The target was zebrafish (Danio rerio) Ly6/PLAUR domain-containing protein 6: VQSRDFTEKDIIFLHPSTTPYPGGFKCFTCEDAPDNYECNRWAPDLYCPRESRYCYTHHKMSWDGNTVSVTKRCVPLEDCLQTGCSDIDHEGNRVCTACCEGNICNLPLPRNETDAIFSTTSPINRS

The starting antibody Fv, numbered sequentially along each chain, was: VH: QVQLQESGPGLVKPSQTLSLTCSFSGFSFDTDDVRLGWIRQPSGKGLEWLAYIKYDDRTRYNPSLKSRLTISKDTSKNQVSLKITSVTAADTAVYFCARADQGGTDYWGQGTLVTVSS VL: DIQMTQSTSSLSASVGDRVTITCRASQRIYGFLAWYQQKPGKAVKLLIYYADILQSGVPSRFSGSGSGTDYTLTISSLQQEDFATYFCQQILFERYTFGQGTKLEIK

Structure prediction before any mutation:
């Protein structure tokens, strides 16, 4: 039995009284997680610093499309200017990078050029 | 008045399992924003993070030590525990219980010294 | 793996001095940095989080700044109680790596 993916029902909402400054938001964060479930199951518990207003996903895949590693974090605009997919070696391994704007918007993994984009619309919005 | 109190064996022989307990009070441990865990400091050396646990038993471990670490909690006793298997002299350190909330470790215990010696 | 370097291990200063302690990350950490104060016999105290936000109850003479890989802790007018060891920590990536510490001593 393999790991399951993390879903929106697994998300615990932001606690308003703990926001460190106005307009604070969270991203999923992890470093070199083996898959999306392990990355997301920690749940967002860090507000992004003021200058890092986007959520970022770096998805490394093997030649057969299996996830090798996932890294997610808060980033500034400059780290979102080169989203997309690229080959990283001659073995067929590739990386897809995506950015998004909005609280916890980086839940899914980018897998191809269609979803490895810089999206300014959050799939989950809190007004 | 958040309080964190470490309890440990003081002395452990090599190859044995080191067990630590932290009793906590003064806050609710029931949100995603709060993690409890352990940080250690070998004598005259820097600080090294070991593990965090959240209220519903989600865990994270320092990757270099992950195979030897187990963090757990007992909500009914307001305790968090750490086990380190197969200890060596390199595990001699002061062990701190710690609470992290948002952007840092905002409360630390006083620390408990554990010495690994024959 | 992110390494955090505090290039100065010990710093001597007098009461009233302006003191700056530096911390360098081996890669960009985007403001995910905390500063701590450690004194013998006392619990470690969080001073600054997210690089520049002062923790509640910390005197305003403490401040943090920096971006990218280079971060500083500044004490604008050193007080007697400020002699301690100061650590930085990156809080972006797992391992949550600490700097080696800078000991601030009385001149």
């Amino acid at each position: 039995v393999q790991s399951r993916d993390f879903t929106e029902k697994d998300i615990i909402f932001l606690h308003p009284s703990t926001t460190p400054y106005p307009g604070g938001f969270k991203c999923f964060t992890c470093e070199d997680a083996p898959d999306n479930y392990e990355c997301n199951r920690w749940a967002p518990d860090l507000y992004c610093p003021r200058e890092s207003r986007y959520c970022y996903t770096h998805h490394k895949m093997s030649w057969d499309g299996n996830t090798v590693s996932v890294t997610k974090r808060c980033v500034p605009l400059e780290d979102c200017l080169q989203t997309g997919c690229s080959d990283i070696d001659h073995e067929g391994n590739r990386v897809c990078t995506a950015c998004c704007e909005g609280n916890i918007c980086n839940l899914p993994l980018p897998r191809n050029e269609t979803d490895a984009i810089f999206s300014t619309t959050s799939p989950i919005n809190r007004s | 008045q958040v309080q964190l109190q470490e309890s440990g064996p003081g002395l452990v022989k090599p190859s044995q399992t080191l067990s630590l307990t932290c009793s906590f009070s003064g806050f609710s441990f029931d949100t995603d924003d709060v993690r409890l865990g352990w940080i250690r400091q070998p004598s005259g050396k820097g600080l090294e993070w070991l593990a965090y646990i959240k209220y519903d038993d989600r865990t994270r471990y320092n990757p270099s030590l992950k195979s030897r670490l187990t963090i757990s909690k007992d909500t009914s006793k307001n305790q968090v525990s750490l086990k380190i298997t197969s200890v060596t002299a390199a595990d001699t350190a002061v062990y701190f219980c710690a609470r992290a909330d948002q952007g840092g470790t905002d409360y630390w215990g006083q620390g408990t010294l554990v010495t690994v010696s024959s | 793996d992110i390494q955090m370097t505090q290039s100065t291990s010990s710093l001597s200063a007098s009461v009233g001095d302006r003191v700056t302690i530096t911390c360098r990350a081996s890669q960009r950490i985007y403001g995910f940095l905390a500063w701590y104060q450690q004194k013998p016999g006392k619990a470690v105290k969080l001073l600054i989080y997210y690089a520049d936000i002062l923790q509640s109850g910390v005197p305003s003479r403490f401040s943090g700044s920096g971006s990218g890989t280079d971060y500083t802790l500044t004490i604008s007018s050193l007080q007697q109680e400020d002699f301690a060891t100061y650590f930085c920590q990156q809080i972006l990536f797992e391992r949550y790596t600490f700097g080696q510490g800078t000991k601030l001593e009385i001149k």

All structures and binding outcomes described here came from computational predictions, and none was measured.

## Round 1: Heavy-chain Asp32→Glu

The mutation Asp32→Glu in heavy-chain CDR-H1 weakened the modelled interaction. Aspartate had rested against target Ile12, whereas glutamate, with the same charge on a longer side chain, only grazed target His15. Hydrogen bonds from CDR-H2 to the target backbone at Thr29 and Ala43 also disappeared, suggesting a disturbance beyond the mutated loop. The starting design was kept.

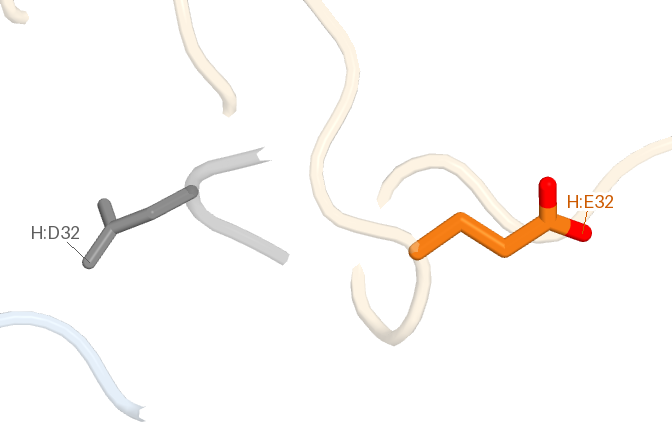
Heavy-chain Asp32→Glu, with the old binder laid onto the new pose, the old side chain gray and the new one orange; target residues, blue in other close-ups, are too distant to be drawn. Each close-up shows one of several predicted models, with close polar atoms joined by dashes; the text follows the consensus of the predictions, so the two can differ.

## Round 2: Light-chain Phe93→Tyr

Predicted binding was essentially unchanged by Phe93→Tyr in light-chain CDR-L3. Phenylalanine had packed against target Glu31 and Arg73, and tyrosine, with its added hydroxyl, hydrogen-bonded to both. Losses elsewhere, including the salt bridge from heavy-chain Asp33 to target Lys26, may have offset this gain. The mutation was not adopted.

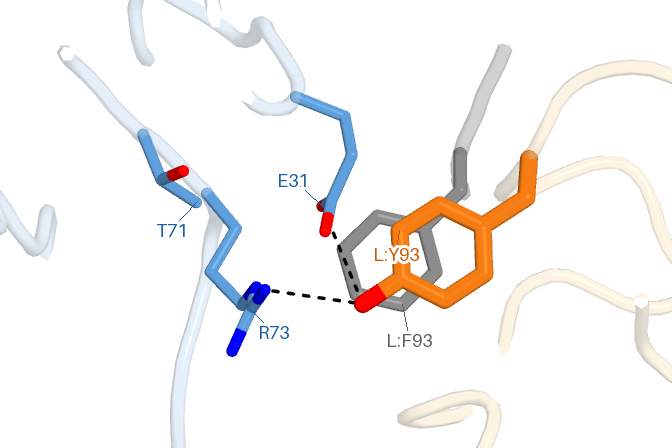
Light-chain Phe93→Tyr with target Glu31, Thr71 and Arg73.

## Round 3: Heavy-chain Gln102→Met and light-chain Leu92→Tyr

A design combining heavy-chain Gln102→Met in CDR-H3 with light-chain Leu92→Tyr in CDR-L3 was predicted to bind far more weakly. Glutamine had hydrogen-bonded to the backbone of target Thr18 and touched target Tyr47, while leucine lay against target Arg73. Methionine lacks the amide that made that bond, but the variant could not be placed reliably on the target, so its contacts were unknown. Both mutations were discarded.

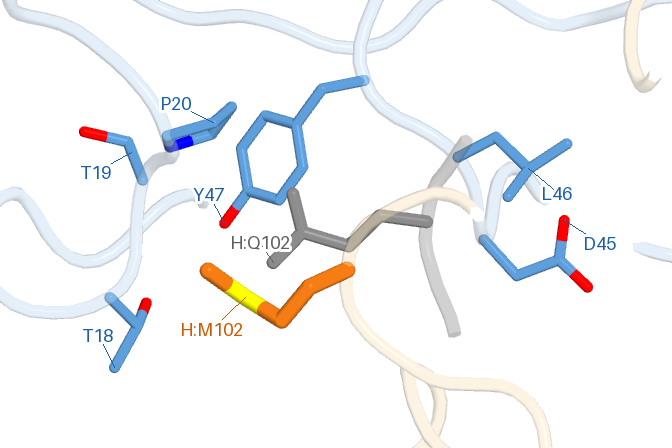
Heavy-chain Gln102→Met with target residues including Thr18, Pro20 and Tyr47.

## Round 4: Light-chain Leu92→Tyr

On its own, light-chain Leu92→Tyr made the modelled interaction slightly weaker. Tyrosine preserved the packing against target Arg73 and added a hydrogen bond to it, but the heavy chain lost contacts with target Lys26, Thr29 and Trp42. Leucine stayed. The mildness of this setback suggested that the large loss in round 3 arose from heavy-chain Gln102→Met or from the combination.

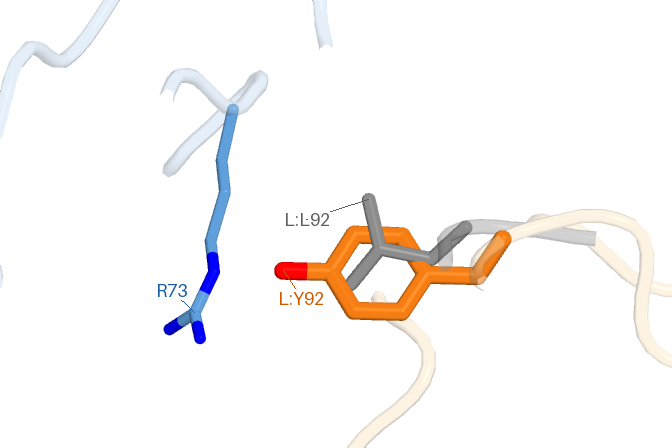
Light-chain Leu92→Tyr beside target Arg73.

## Round 5: Light-chain Gly31→Val

With Gly31→Val in light-chain CDR-L1, the antibody was predicted to bind more weakly, and the mutation was dropped. Glycine had made only glancing contact with target Pro49, and the valine variant gave no dependable binding arrangement. Valine branches close to the backbone and may have fitted the loop poorly.

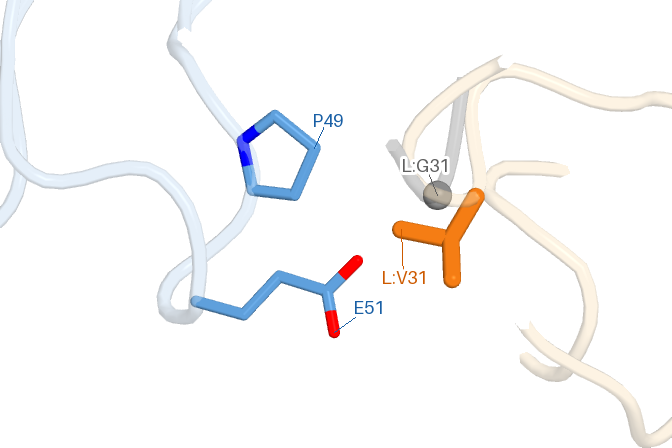
Light-chain Gly31→Val with target Pro49 and Glu51.

## Round 6: Light-chain Gly31→Met

With Gly31→Met at the same light-chain position, the antibody was predicted to bind more tightly. Where glycine had scarcely reached target Pro49, methionine packed against both that residue and target Glu51. Heavy-chain Asp33 also gained a hydrogen bond to target Ser17, although light-chain Ile53 lost contact with target Tyr21.

The contrast with valine suggested that shape mattered: a flexible, unbranched side chain could reach the proline ring without crowding its own backbone. This variant became the best design so far.

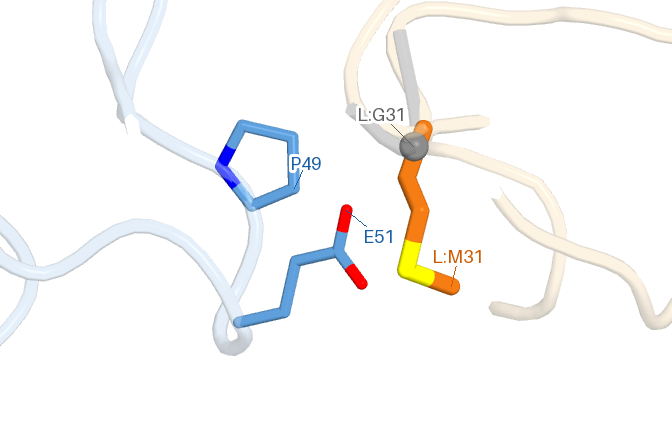
Light-chain Gly31→Met with target Pro49 and Glu51.

## Round 7: Light-chain Arg28→Asn

The modelled interaction got weaker with Arg28→Asn in light-chain CDR-L1. Arginine had formed salt bridges with target Glu78 and Asp79, while the shorter, neutral asparagine made no lasting contact. In addition, heavy-chain Asp32 came close to the like-charged target Asp10, and heavy-chain Arg58 lost its packing against target Trp42. Any of these changes might have contributed, and arginine was retained.

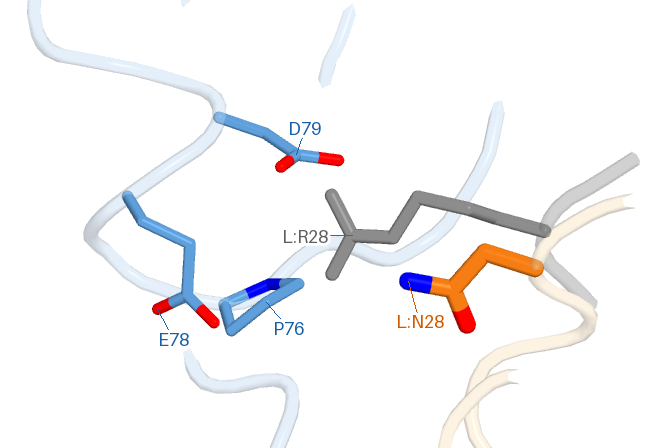
Light-chain Arg28→Asn with target Pro76, Glu78 and Asp79.

## Round 8: Light-chain Arg28→Leu

Light-chain Arg28→Leu left predicted binding about where it was. Leucine also gave up the salt bridges and found no steady partner, so their loss alone could not explain the asparagine result. A new backbone hydrogen bond between heavy-chain Thr59 and target Arg41 may have offered some compensation. The best design so far was unchanged.

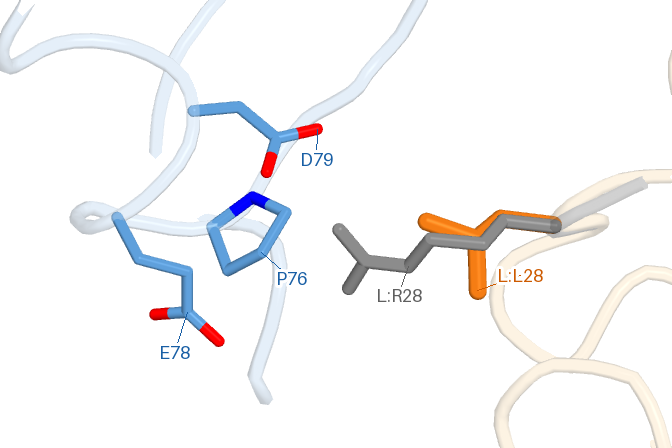
Light-chain Arg28→Leu with target Pro76, Glu78 and Asp79.

## Round 9: Heavy-chain Arg60→Val

Arg60→Val in heavy-chain CDR-H2 made the modelled interaction much weaker and was rejected. Arginine had lain against target Trp42, as its long side chain and flat, charged tip are well suited to do with an aromatic ring. Valine offers neither feature, a plausible reason for the loss, although the variant's placement was too uncertain to inspect.

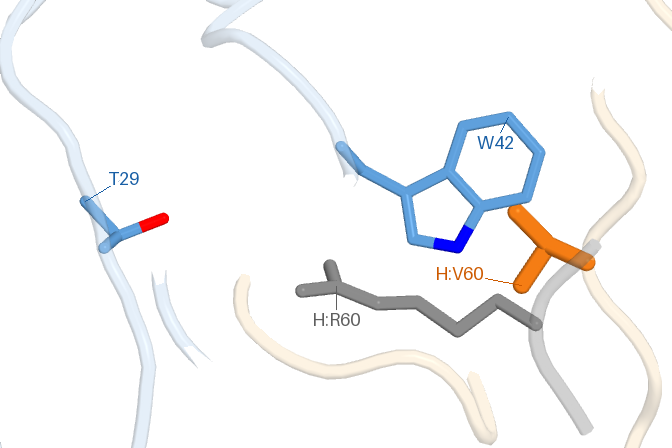
Heavy-chain Arg60→Val with target Thr29 and Trp42.

## Round 10: Heavy-chain Thr59→Lys

The neighbouring heavy-chain mutation Thr59→Lys probably weakened predicted binding. Both residues merely brushed target Arg41 and Trp42. With lysine present, however, heavy-chain Lys54 and Arg58 lost their hydrogen bonds to the backbone of target Trp42, and heavy-chain Arg60 approached the like-charged target Arg41. This already basic loop may have accommodated further positive charge poorly. Threonine was kept.

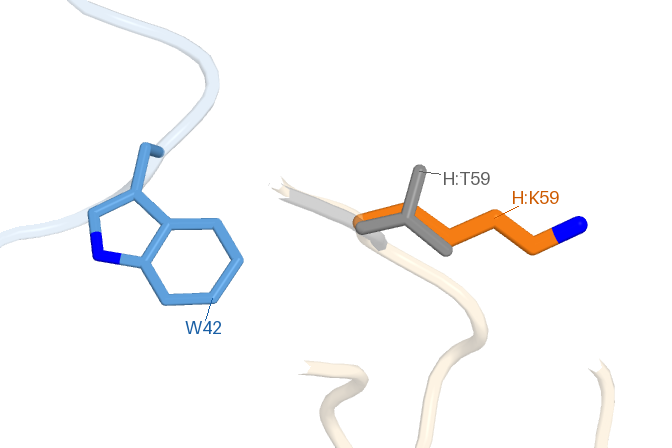
Heavy-chain Thr59→Lys beside target Trp42.

## Round 11: Light-chain Phe32→Tyr

Phe32→Tyr in light-chain CDR-L1 strengthened the modelled interaction. Both rings sat against target Leu46, Pro49 and Cys74, so the hydroxyl was accommodated without sacrificing this nonpolar patch. Nearby, light-chain Ile91 gained contact with target Leu46, while light-chain Tyr30 and Phe93 lost some packing. These shifts did not clearly explain the improvement. Tyr32 joined Met31 in the light chain of the best design so far.

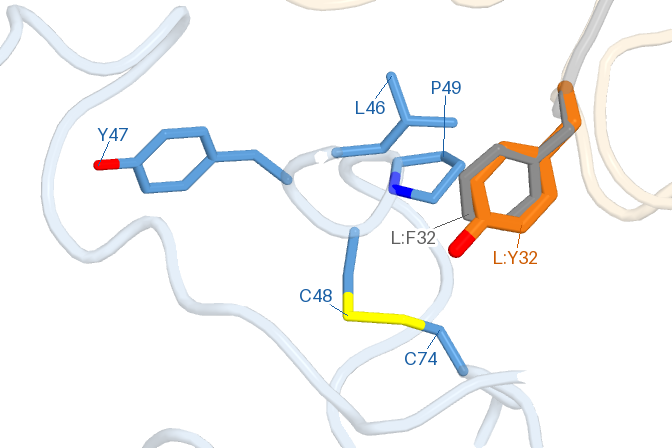
Light-chain Phe32→Tyr with target residues including Leu46, Tyr47, Pro49 and Cys74.

## Round 12: Heavy-chain Asp32→Glu

Tried on the updated design, heavy-chain Asp32→Glu again gave weaker predicted binding. Aspartate now touched target Leu14, whereas glutamate held no consistent contact, and heavy-chain Lys54 and Arg58 lost their hydrogen bonds to the backbone of target Trp42. In both backgrounds, then, the longer side chain appeared to unsettle CDR-H2. Aspartate remained.

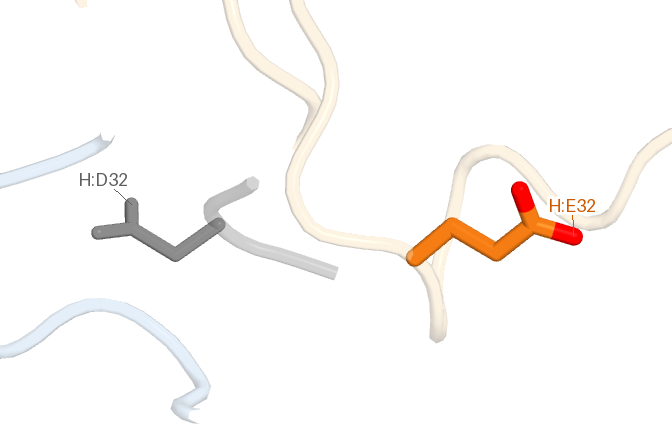
Heavy-chain Asp32→Glu, with the old binder laid onto the new pose and no target residue near enough to be drawn.

## Round 13: Heavy-chain Val34→Ile and light-chain Glu94→Lys

Together, heavy-chain Val34→Ile in CDR-H1 and light-chain Glu94→Lys in CDR-L3 produced a design predicted to bind more tightly. Neither valine nor isoleucine steadily touched the target. Glutamate had not done so either, but lysine packed against target Glu31 and made a backbone hydrogen bond to it.

Replacing a negative charge with a positive one near target Glu31 and Asp32 plausibly relieved repulsion. Isoleucine might also have helped by altering packing within the antibody, so neither mutation could be credited alone. Both were carried forward.

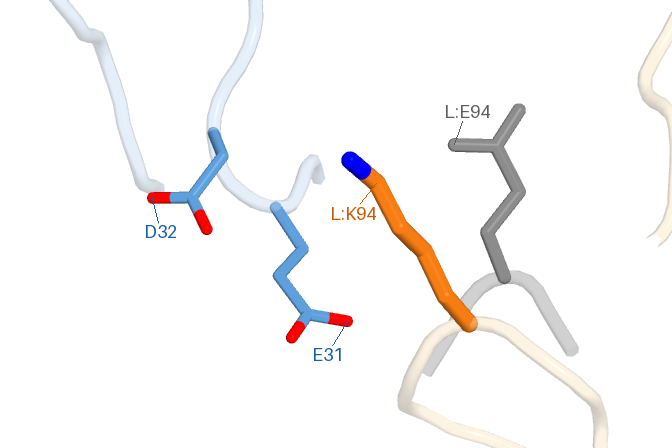
Light-chain Glu94→Lys with target Glu31 and Asp32.

## Round 14: Heavy-chain Arg60→Val and light-chain Leu92→His

Pairing heavy-chain Arg60→Val with light-chain Leu92→His weakened the modelled interaction. Valine, like arginine, touched target Trp42, but heavy-chain Tyr52 no longer did. Histidine only skimmed target Arg73, against which leucine had packed. The result was consistent with the cost of valine in round 9, although it did not separate the mutations. Neither was kept.

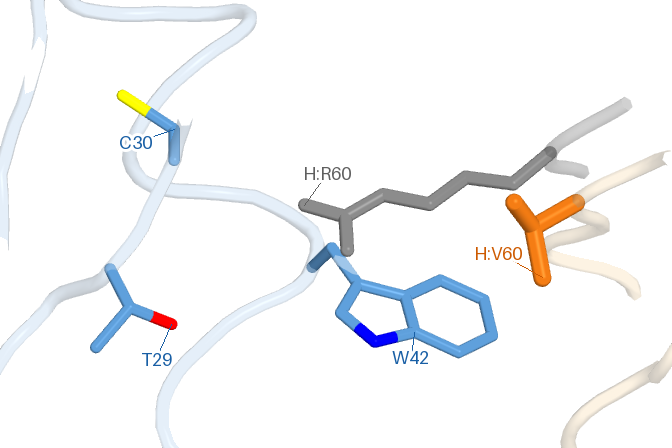
Heavy-chain Arg60→Val with target Thr29, Cys30 and Trp42.

## Round 15: Light-chain Phe93→His

The light-chain Phe93→His variant was predicted to bind more weakly and was set aside. Histidine touched and hydrogen-bonded to target Glu31 but lacked phenylalanine's contact with target Arg73. Tyrosine had engaged both residues without penalty in round 2, suggesting that this position favored a larger ring able to span them.

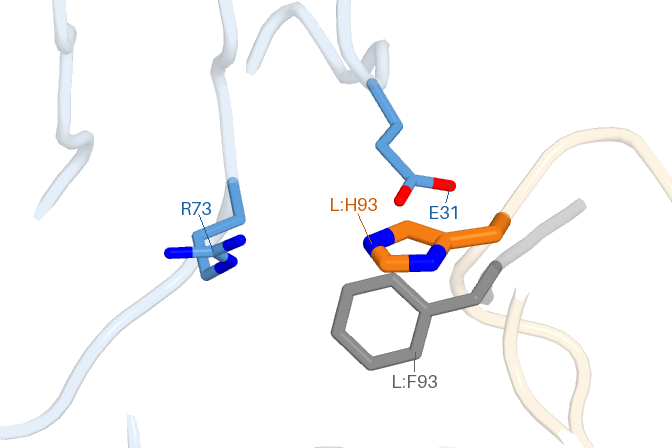
Light-chain Phe93→His with target Glu31 and Arg73.

## Round 16: Heavy-chain Thr31→Asp and light-chain Leu92→His

Heavy-chain Thr31→Asp in CDR-H1, combined with light-chain Leu92→His, made no appreciable difference to predicted binding. Threonine had rested against target His15 and leucine against target Arg73, and neither replacement kept a steady contact. Those contacts therefore seemed dispensable, although opposing effects of the mutations could not be excluded. The pair was not adopted.

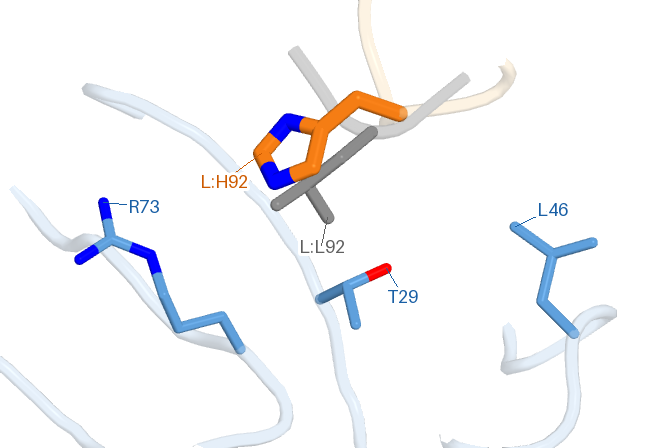
Light-chain Leu92→His with target Thr29, Leu46 and Arg73.

## Round 17: Heavy-chain Leu36→Val and Asp101→Tyr

The heavy-chain mutations Leu36→Val in CDR-H1 and Asp101→Tyr in CDR-H3 together made the modelled interaction weaker. Neither original residue had consistently touched the target. Valine likewise made no lasting contact, and tyrosine barely reached target Ser17 and Thr18. Heavy-chain Arg58 lost its hydrogen bond to the backbone of target Trp42, and light-chain Tyr30 lost its packing against target Arg73, suggesting an indirect effect of one or both mutations. Both were discarded.

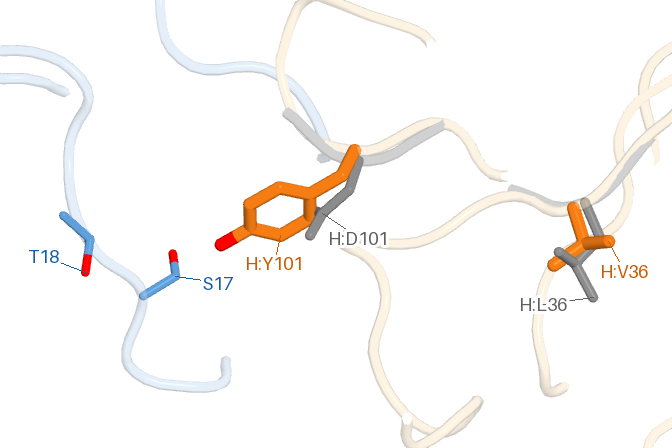
Heavy-chain Asp101→Tyr and Leu36→Val with target Ser17 and Thr18.

## The resulting design

The best design overall came from round 13 and carried heavy-chain Val34→Ile with light-chain Gly31→Met, Phe32→Tyr and Glu94→Lys. It was predicted to bind far more tightly than the starting antibody, with moderate confidence in the modelled interface.

Its sequence was: VH: QVQLQESGPGLVKPSQTLSLTCSFSGFSFDTDDIRLGWIRQPSGKGLEWLAYIKYDDRTRYNPSLKSRLTISKDTSKNQVSLKITSVTAADTAVYFCARADQGGTDYWGQGTLVTVSS VL: DIQMTQSTSSLSASVGDRVTITCRASQRIYMYLAWYQQKPGKAVKLLIYYADILQSGVPSRFSGSGSGTDYTLTISSLQQEDFATYFCQQILFKRYTFGQGTKLEIK

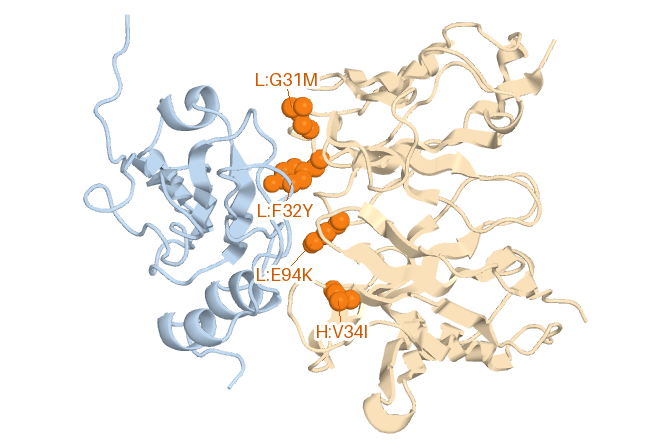
The whole final complex, with the target pale blue, the binder pale orange and the side chains that differ from the start shown as orange spheres.

## What the predictions favored

On the heavy chain, the predictions favored preserving the basic and aromatic cluster of Arg35, Tyr52, Lys54, Arg58 and Arg60 around target Trp42, with Arg35 and Lys54 also forming salt bridges to target Asp45. Only Arg60 in this cluster was tested directly. They also favored the short aspartate at heavy-chain position 32 and, less certainly, glutamine at position 102, which hydrogen-bonded to the backbone of target Thr18.

On the light chain, the surface around target Pro49 was best served by a long, flexible methionine at position 31 and tyrosine at 32, which in the final model also hydrogen-bonded to the backbone of target Tyr47. Phenylalanine or tyrosine at light-chain position 93 suited target Glu31 and Arg73. Light-chain Lys94 beside target Glu31 was favored too, though tested only with heavy-chain Ile34.

The predictions argued against glutamate at heavy-chain position 32, valine at 60, probably lysine at 59, and the pairing of Val36 with Tyr101. On the light chain, they disfavored asparagine at 28, valine at 31, histidine at 93 and, slightly, tyrosine at 92. An added hydrogen bond was not in itself enough to strengthen predicted binding, and the favored designs kept the heavy-chain cluster seated around target Trp42.